Target, a RadC-like JAB domain-containing protein from unclassified Candidatus Epulonipiscium: MEKKIVMALNSADKKIFFEPQFDDMPSGLKEELKAGIIKLTDQVKGIIVVSFNENGNLIIEHQDAFPDEINVDYVINEFLNSKTQLLKSLKIWYLIYKTKEGKLAREALLKPNRPVR

Starting binder, a nanobody: QVQLVESGGGSVQAGGSLRLSCAASGSISSFDSMGWYRQAPGKQRELVAAIFPYIPPLYADFVKGRFTISRDNAKNTVYLQMNSLKPEDTAVYYCKAVWTETWNDDVPITYWGQGTQVTVSS

Modelled complex:
Amino acid sequence: MEKKIVMALNSADKKIFFEPQFDDMPSGLKEELKAGIIKLTDQVKGIIVVSFNENGNLIIEHQDAFPDEINVDYVINEFLNSKTQLLKSLKIWYLIYKTKEGKLAREALLKPNRPVR
Amino acid sequence: QVQLVESGGGSVQAGGSLRLSCAASGSISSFDSMGWYRQAPGKQRELVAAIFPYIPPLYADFVKGRFTISRDNAKNTVYLQMNSLKPEDTAVYYCKAVWTETWNDDVPITYWGQGTQVTVSS
């Protein structure tokens, strides 16, 4: 039970639901995320749900009436990879401010003993 | 390859000020975070301050508004302005940078500088 919904968008009514618990997201990050998801929905019809997983990675889920999951996954992955800096910033913000392990969020970002691959 | 070069350390009287600089060079121009740690003799290395591209900086509780971290993105350089220095601030100060190649990499790479000595005499 580690996934937390951030927002959802239905392309049919073009309404964005943004989870109130995340309203303190820095406005630049919030607006960039919303704009990106709106554009993604223009390309892919249906309902898009955006969540953080337990590691702070953004997860995008799509409900599609058609069984072409490979094409949808490709579009979603290209979107995510095109937003590397946004996603890194959202991850850091989430880990610092939105986990119940406040001390862990600081330590997870700044651990002193990481091996170099 | 990444190199972090600290400067600005030295000796100062209690109540004085120093400004530390950390210049990053090499193939990475955009780190996930940068920051300052310190280590006094016989103590563990501890966080002083950390800075991020789009998030407010973090400070250790002992800083109490005396230090300010800042970044010059054009120079890929991070600064620590240290005011109202106390003898207990005496330590080696290390610059740290953290980088990931992809947004979903949960195992970041950490780079450390060699450290710069700060000595505060009473």

The site centers on a helical stretch of the target carrying K88, K91, I92 and I96, which the binder's CDR loops cover. Alongside it, the binder's framework meets target L110 and P112. Numbering runs sequentially along each chain and follows no antibody scheme.

None of these binders has been made or tested; all structures and outcomes are computed. Each candidate adds mutations to the parent sequence, the best binder so far.

## Candidate 1

Q: Binder D32, in CDR1, forms a salt bridge with target K88, while P56, in CDR2, has no steady contact. Does the D32→F, P56→D variant show enhanced predicted affinity?

A: No, comparable, so neither mutation is kept. The binder adopts a different pose, with F32 against target I96 and D56 unengaged. The new hydrophobic contact may offset the lost salt bridge.

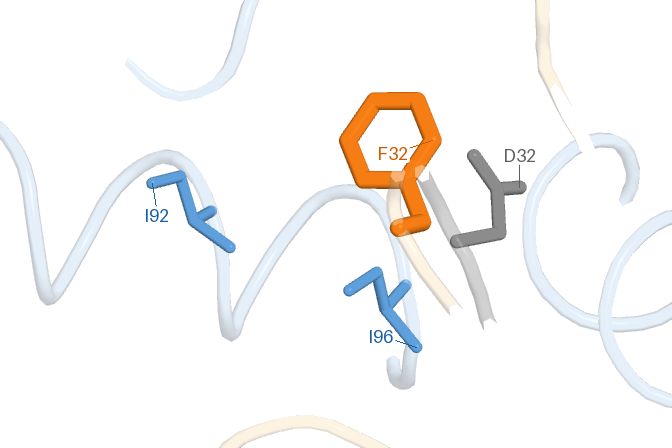
D32→F near target I92 and I96, with the old binder laid onto the new pose (old side chain gray, new orange, target residues blue). The close-ups each come from a single predicted structure, whose polar contacts are dashed; the text goes by what most predictions agree on, which may be fewer bonds.

## Candidate 2

Q: Binder Y54 rests on target L29, Q85 and S89, and I55 on target I92 and W93. In CDR3, the D105 backbone hydrogen-bonds to target K91. What's the predicted verdict on Y54→R, I55→V and D105→S?

A: Favorable: stronger modelled binding, and all three carry forward. R54 still touches target L29, adding a salt bridge to E32 and a hydrogen bond to the G28 backbone. V55 meets target S89 and W93, and S105 keeps the backbone bond. The new charge pair plausibly helps, though no mutation is isolated.

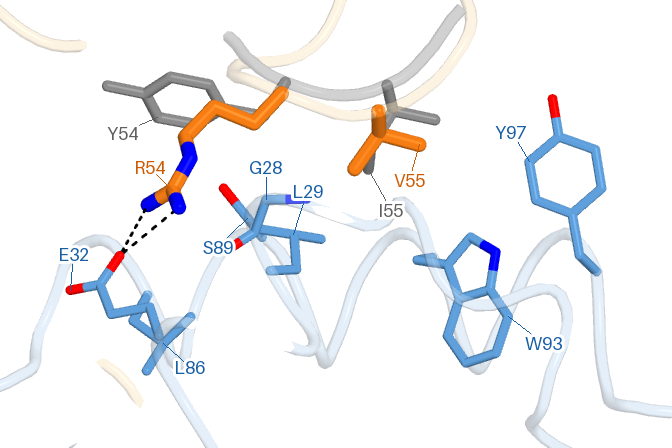
Y54→R and I55→V among target G28, L29, E32, S89 and W93.

## Candidate 3

Q: Binder E101 and T102, in CDR3, only graze target K88. What is the expected outcome of E101→G with T102→L?

A: Probably much diminished binding, and the parent sequence stays. No reliable pose emerges, so contacts cannot explain the loss. Glycine may make the loop too flexible.

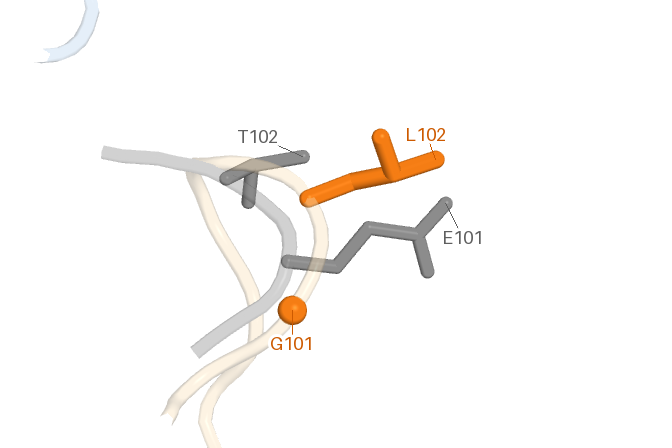
E101→G and T102→L, laid onto the parent's pose.

## Candidate 4

Q: Binder P108, in CDR3, brushes target N113. Is P108→K predicted to make the binder stick better?

A: No, binding stays roughly where it was, and proline remains. The pose shifts and K108 finds no lasting partner, so its charge seems to add little.

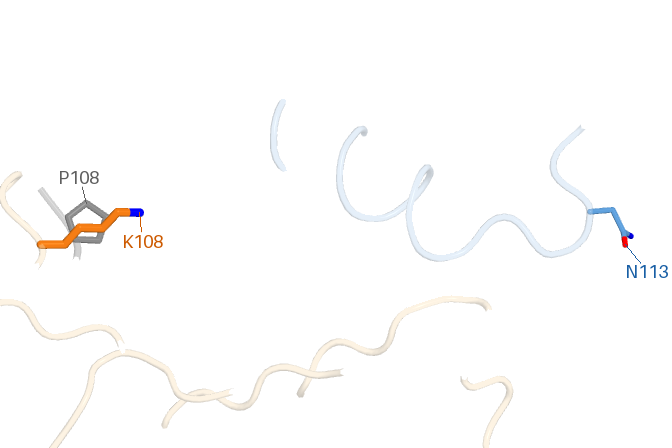
P108→K beside target N113.

## Candidate 5

Q: Binder P56 now lies against target Y97 and hydrogen-bonds to it through the backbone. How is P56→R predicted to fare against the parent sequence?

A: It fares far worse and is dropped, with no dependable placement. Compact, rigid proline may suit the contact with target Y97. The tolerated aspartate in candidate 1 comes before this contact forms.

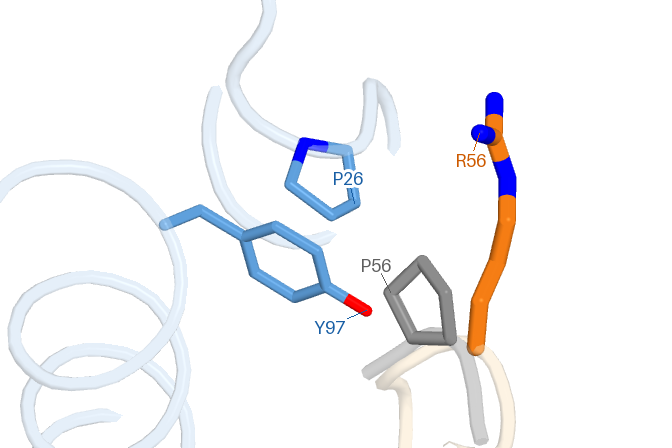
P56→R on the parent's pose, near target P26 and Y97.

## Candidate 6

Q: Binder T100, in CDR3, makes a backbone hydrogen bond to target K88. Does T100→Y show enhanced predicted affinity?

A: Yes, greatly enhanced, and this becomes the parent sequence. Y100 keeps the bond and lies against target K91 and I92. The pose shifts, and framework Y37 and R45 gain packing against target P112. The ring probably covers nonpolar surface, including the lysine's hydrocarbon stem, that threonine cannot reach.

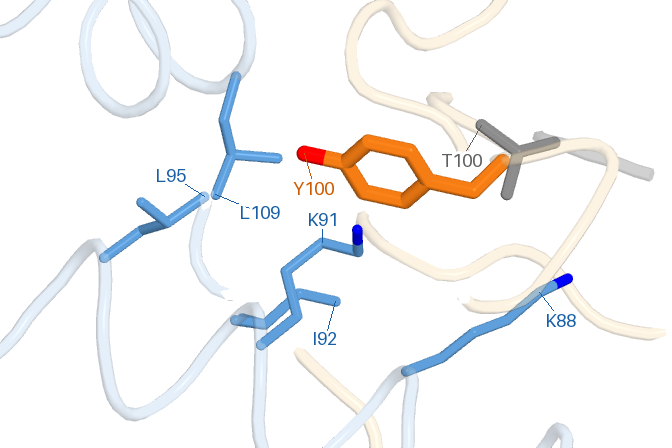
T100→Y with target K88, K91, I92, L95 and L109.

## Candidate 7

Q: Binder T102 scarcely reaches target K88. What's the computed binding verdict on T102→S?

A: Indifferent: no real change, so threonine stays. Serine makes the same glancing contact, suggesting that the methyl group matters little.

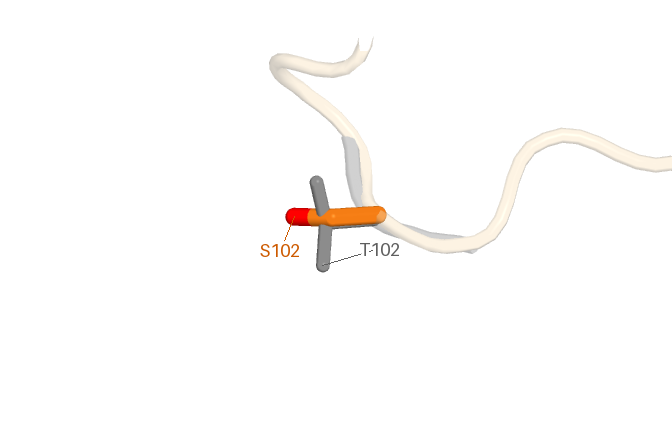
T102→S, with no target residue close enough to draw.

## Candidate 8

Q: Binder W99 grazes target K88, while Y100 bonds to that lysine and covers target K91 and I92. What is the expected outcome of W99→T with Y100→S?

A: Probably much weaker binding, and both are discarded. S100 retains only the backbone bond, and T99 has no steady contact. Losing the tyrosine's packing likely hurts, though W99 may also support the loop.

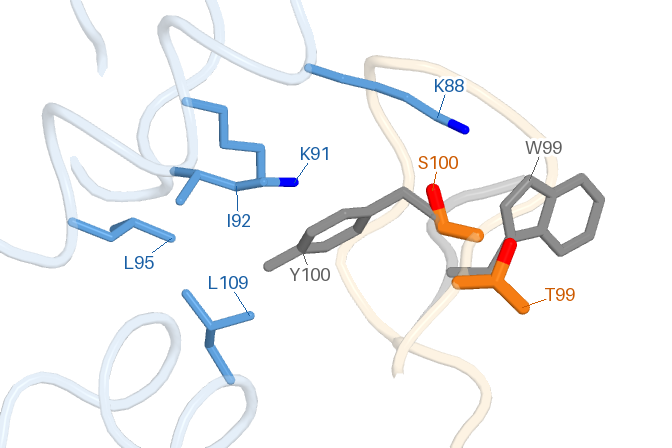
W99→T and Y100→S near target K88, K91 and I92.

## Candidate 9

Q: Binder D32 pairs with target K88, V55 nestles among target S89, I92, W93 and Y97, and the S105 backbone bonds to target K91. Are D32→Y, V55→H and S105→Y predicted to improve binding?

A: No, they make it far worse and are not kept. The binder cannot be placed with confidence. Crowding at position 55 and loss of the salt bridge are both possible causes.

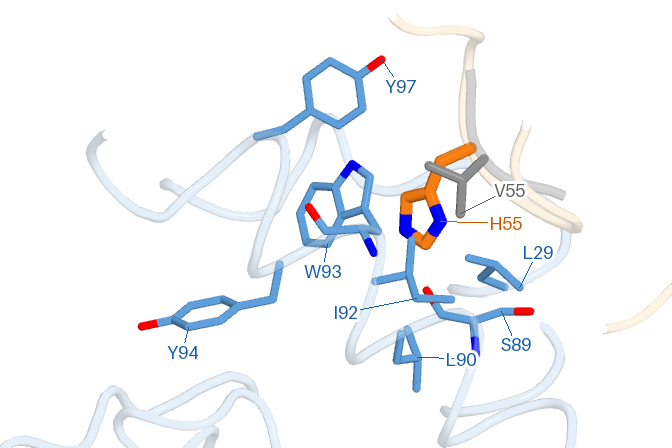
V55→H on the parent's pose, among target S89, I92, W93 and Y97.

## Candidate 10

Q: Binder T110, late in CDR3, lightly touches target N113. How does T110→S fare in the prediction?

A: About equally, leaving the parent sequence unchanged. S110 touches the same residue just as lightly, as might be expected at the interface's edge.

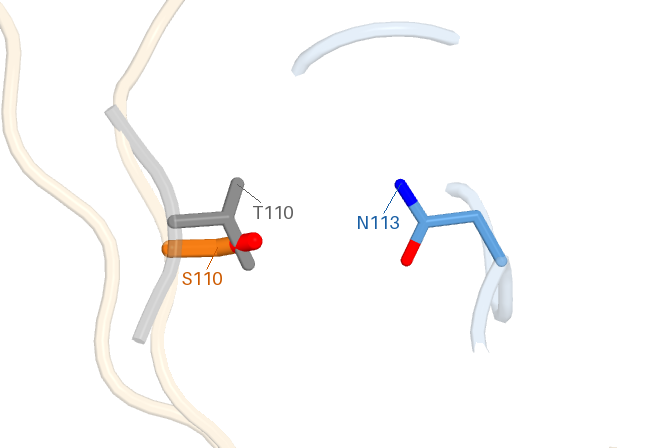
T110→S beside target N113.

## Candidate 11

Q: Binder S33, in CDR1, skims target L109, and Y100 engages target K88, K91 and I92. Does S33→P with Y100→W enhance predicted affinity?

A: No, it is diminished, and both are dropped. P33 meets target I92 and L109, and W100 covers target K91, I92 and L95. However, position 100 loses its backbone bond, and binder D32 and V55 lose some packing. The added bulk may displace useful contacts, with either mutation responsible.

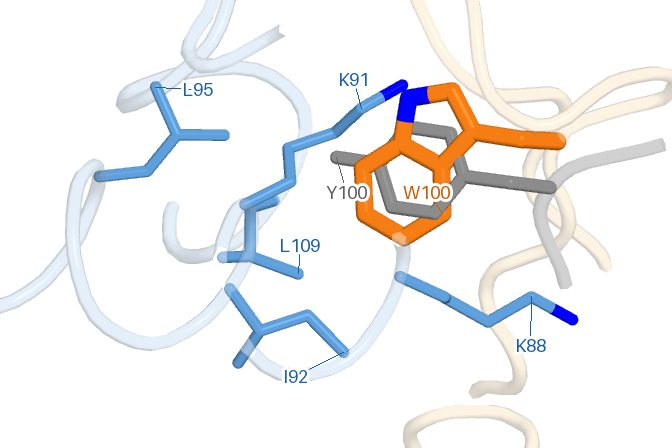
Y100→W with target K88, K91, I92 and L95.

## Candidate 12

Q: Binder P53 makes a backbone hydrogen bond to target S89. In CDR3, K96 bonds to the backbone of target L109 and K111, and D106 to target N55 and N57. What's the predicted verdict on P53→L, K96→E and D106→Q?

A: Unfavorable: far weaker modelled binding, so none is kept. All those bonds disappear. L53 grazes target Q85, E96 has no steady partner, and Q106 merely rests on target N55. Glutamate cannot donate hydrogen bonds to backbone carbonyls as lysine does, which may explain part of the loss.

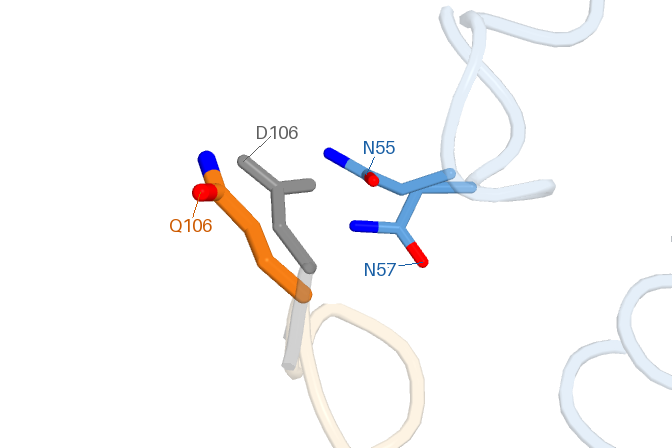
D106→Q beside target N55 and N57.

## Candidate 13

Q: Binder Y100 covers target K91 and I92. W103, also in CDR3, sits against target L80, T84 and L87 and hydrogen-bonds to N81 and K91. What is the expected outcome of Y100→Q with W103→Y?

A: Probably greatly diminished binding, and the parent sequence stands. Q100 keeps only its backbone bond to target K88. In a shifted pose, Y103 touches target N57, L87, K88 and K91 and bonds to the target's L58 backbone. These contacts apparently cannot replace those of the two original rings.

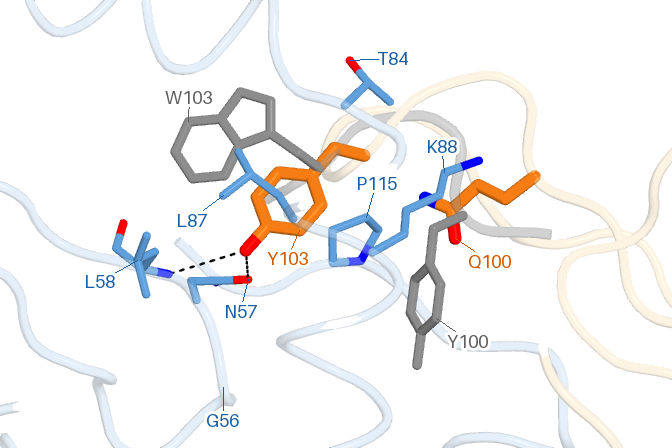
Y100→Q and W103→Y near target N57, L58, L87 and K88.

## Candidate 14

Q: Binder F52, in CDR2, lies on target I92 and I96, V55 beside target W93 and Y97, and W103 on the patch around target L87. Are F52→M, V55→Y and W103→N predicted to make the binder stick better?

A: No, binding is far worse, and all are discarded. No trustworthy pose is available to show why. Removing two aromatic contacts while enlarging a closely surrounded valine could spoil the fit in several places.

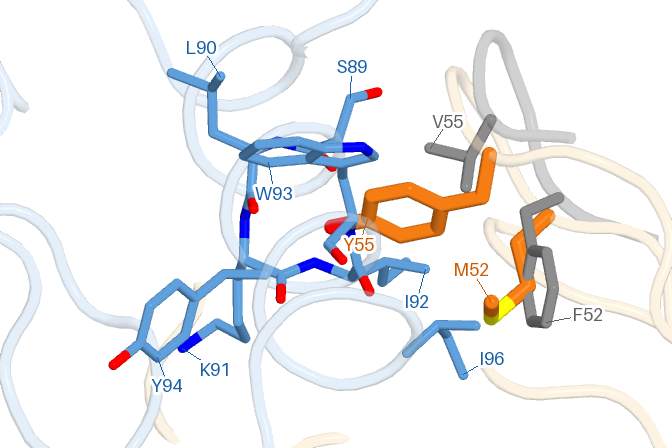
F52→M and V55→Y on the parent's pose, near target I92, W93 and I96.

## Candidate 15

Q: The binder's S105 backbone bonds to target K91, and D106 bonds to target N55 and N57. How is S105→Y with D106→L predicted to fare?

A: Much worse, so neither is retained. Y105 meets target R117, while L106 touches target K91 and V116, bonding backbone to backbone with the latter. Framework packing on target L110 and P112 is reduced. Trading small polar residues for larger, greasier ones may draw the loop into a less useful position.

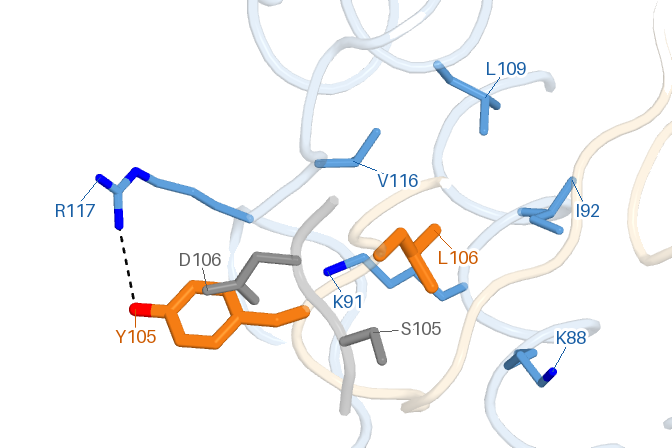
S105→Y and D106→L near target K91, V116 and R117, with the old binder laid onto the new pose.

## Candidate 16

Q: Binder D32 lies against target K88 in a salt bridge. Does D32→Q show enhanced predicted affinity?

A: No, sharply diminished, and aspartate stays. Neutral Q32 has no steady contact, and binder V55 and W103 each lose some packing. This single mutation suggests that the charge pair matters in this pose. The phenylalanine in candidate 1 may escape the penalty by finding another contact in another pose.

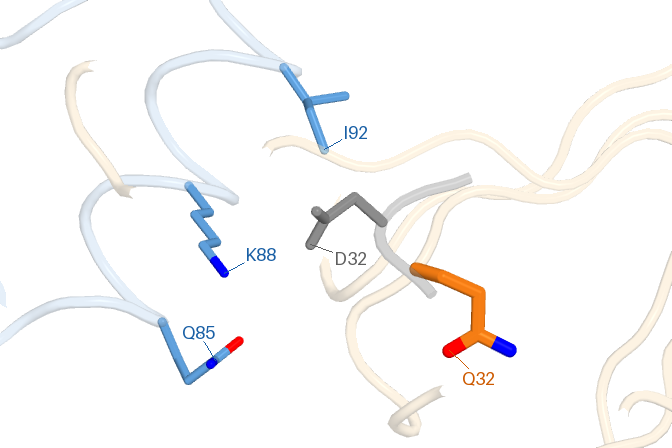
D32→Q near target Q85, K88 and I92.

## Candidate 17

Q: Binder P53 and N104 make backbone hydrogen bonds to target S89 and N57, respectively. What's the predicted verdict on P53→N with N104→W?

A: Favorable: stronger computed binding, and both join the parent sequence. N53 and W104 keep the same backbone bonds, while binder V55 loses touch with target I92. The contacts do not explain the gain, and neither mutation can be credited alone.

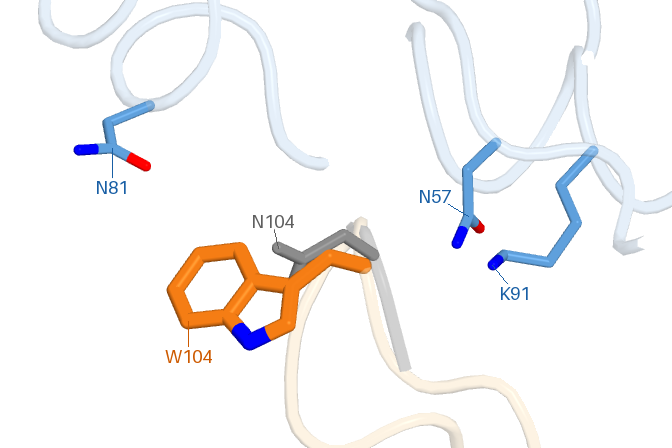
N104→W with target N57, N81 and K91.

## Candidate 18

Q: In CDR2, binder F52 rests on target I92 and I96, and binder L58 spans target I96 and L110. What is the expected outcome of F52→Y with L58→F?

A: Probably much weaker binding, and both are dropped. Y52 keeps the same partners, but F58 only brushes target Y97. The pose shifts, breaking bonds from binder Y37 and K96 to the backbone of target L110 and K111. A rigid ring may fit poorly where leucine sits, although the added hydroxyl at position 52 could contribute.

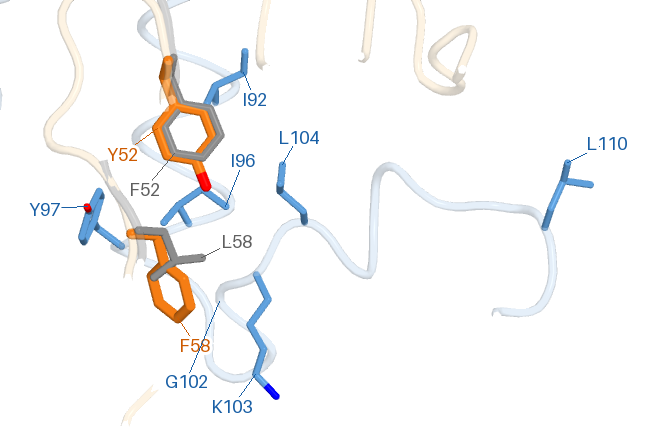
F52→Y and L58→F near target I92, I96, Y97 and L110.

## What this target wants

The best design is candidate 17, which carries P53→N, Y54→R, I55→V, T100→Y, N104→W and D105→S and is predicted to bind far better than the start.

Its sequence: QVQLVESGGGSVQAGGSLRLSCAASGSISSFDSMGWYRQAPGKQRELVAAIFNRVPPLYADFVKGRFTISRDNAKNTVYLQMNSLKPEDTAVYYCKAVWYETWWSDVPITYWGQGTQVTVSS

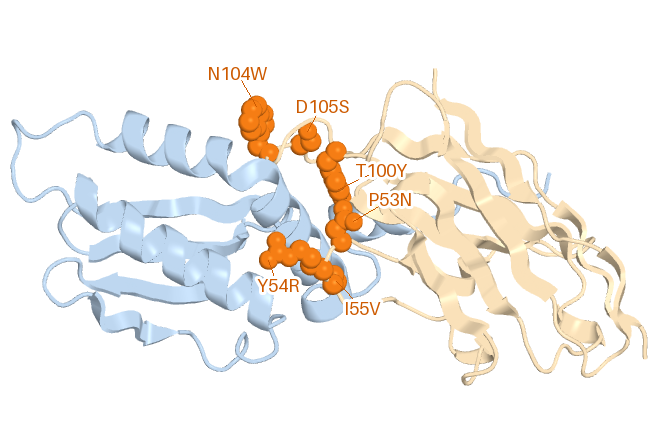
The final complex, with the target pale blue, the binder pale orange and side chains that differ from the start as orange spheres.

The predictions favor nonpolar coverage of the target's central helical stretch, flanked by complementary charges. The clearest evidence comes from single mutations in the binder: tyrosine at 100 over target K91 and I92, aspartate at 32 opposite target K88, and proline at 56 against target Y97.

Grouped mutations support other preferences less firmly. These include tryptophan at binder 103 against target L80, T84 and L87, arginine at 54 near target E32, and a hydrophobic set of binder F52, V55 and L58. The favored designs also keep binder Y37 and K96 bonded to the target backbone around L110, and binder D106 bonded to target N55 and N57.

The predictions argue against removing those rings or polar partners, enlarging binder positions 55 and 58, or pairing glycine at 101 with leucine at 102. Conservative changes at the rim make little difference, and new hydrophobic contacts tend not to pay when they displace established hydrogen bonds and packing.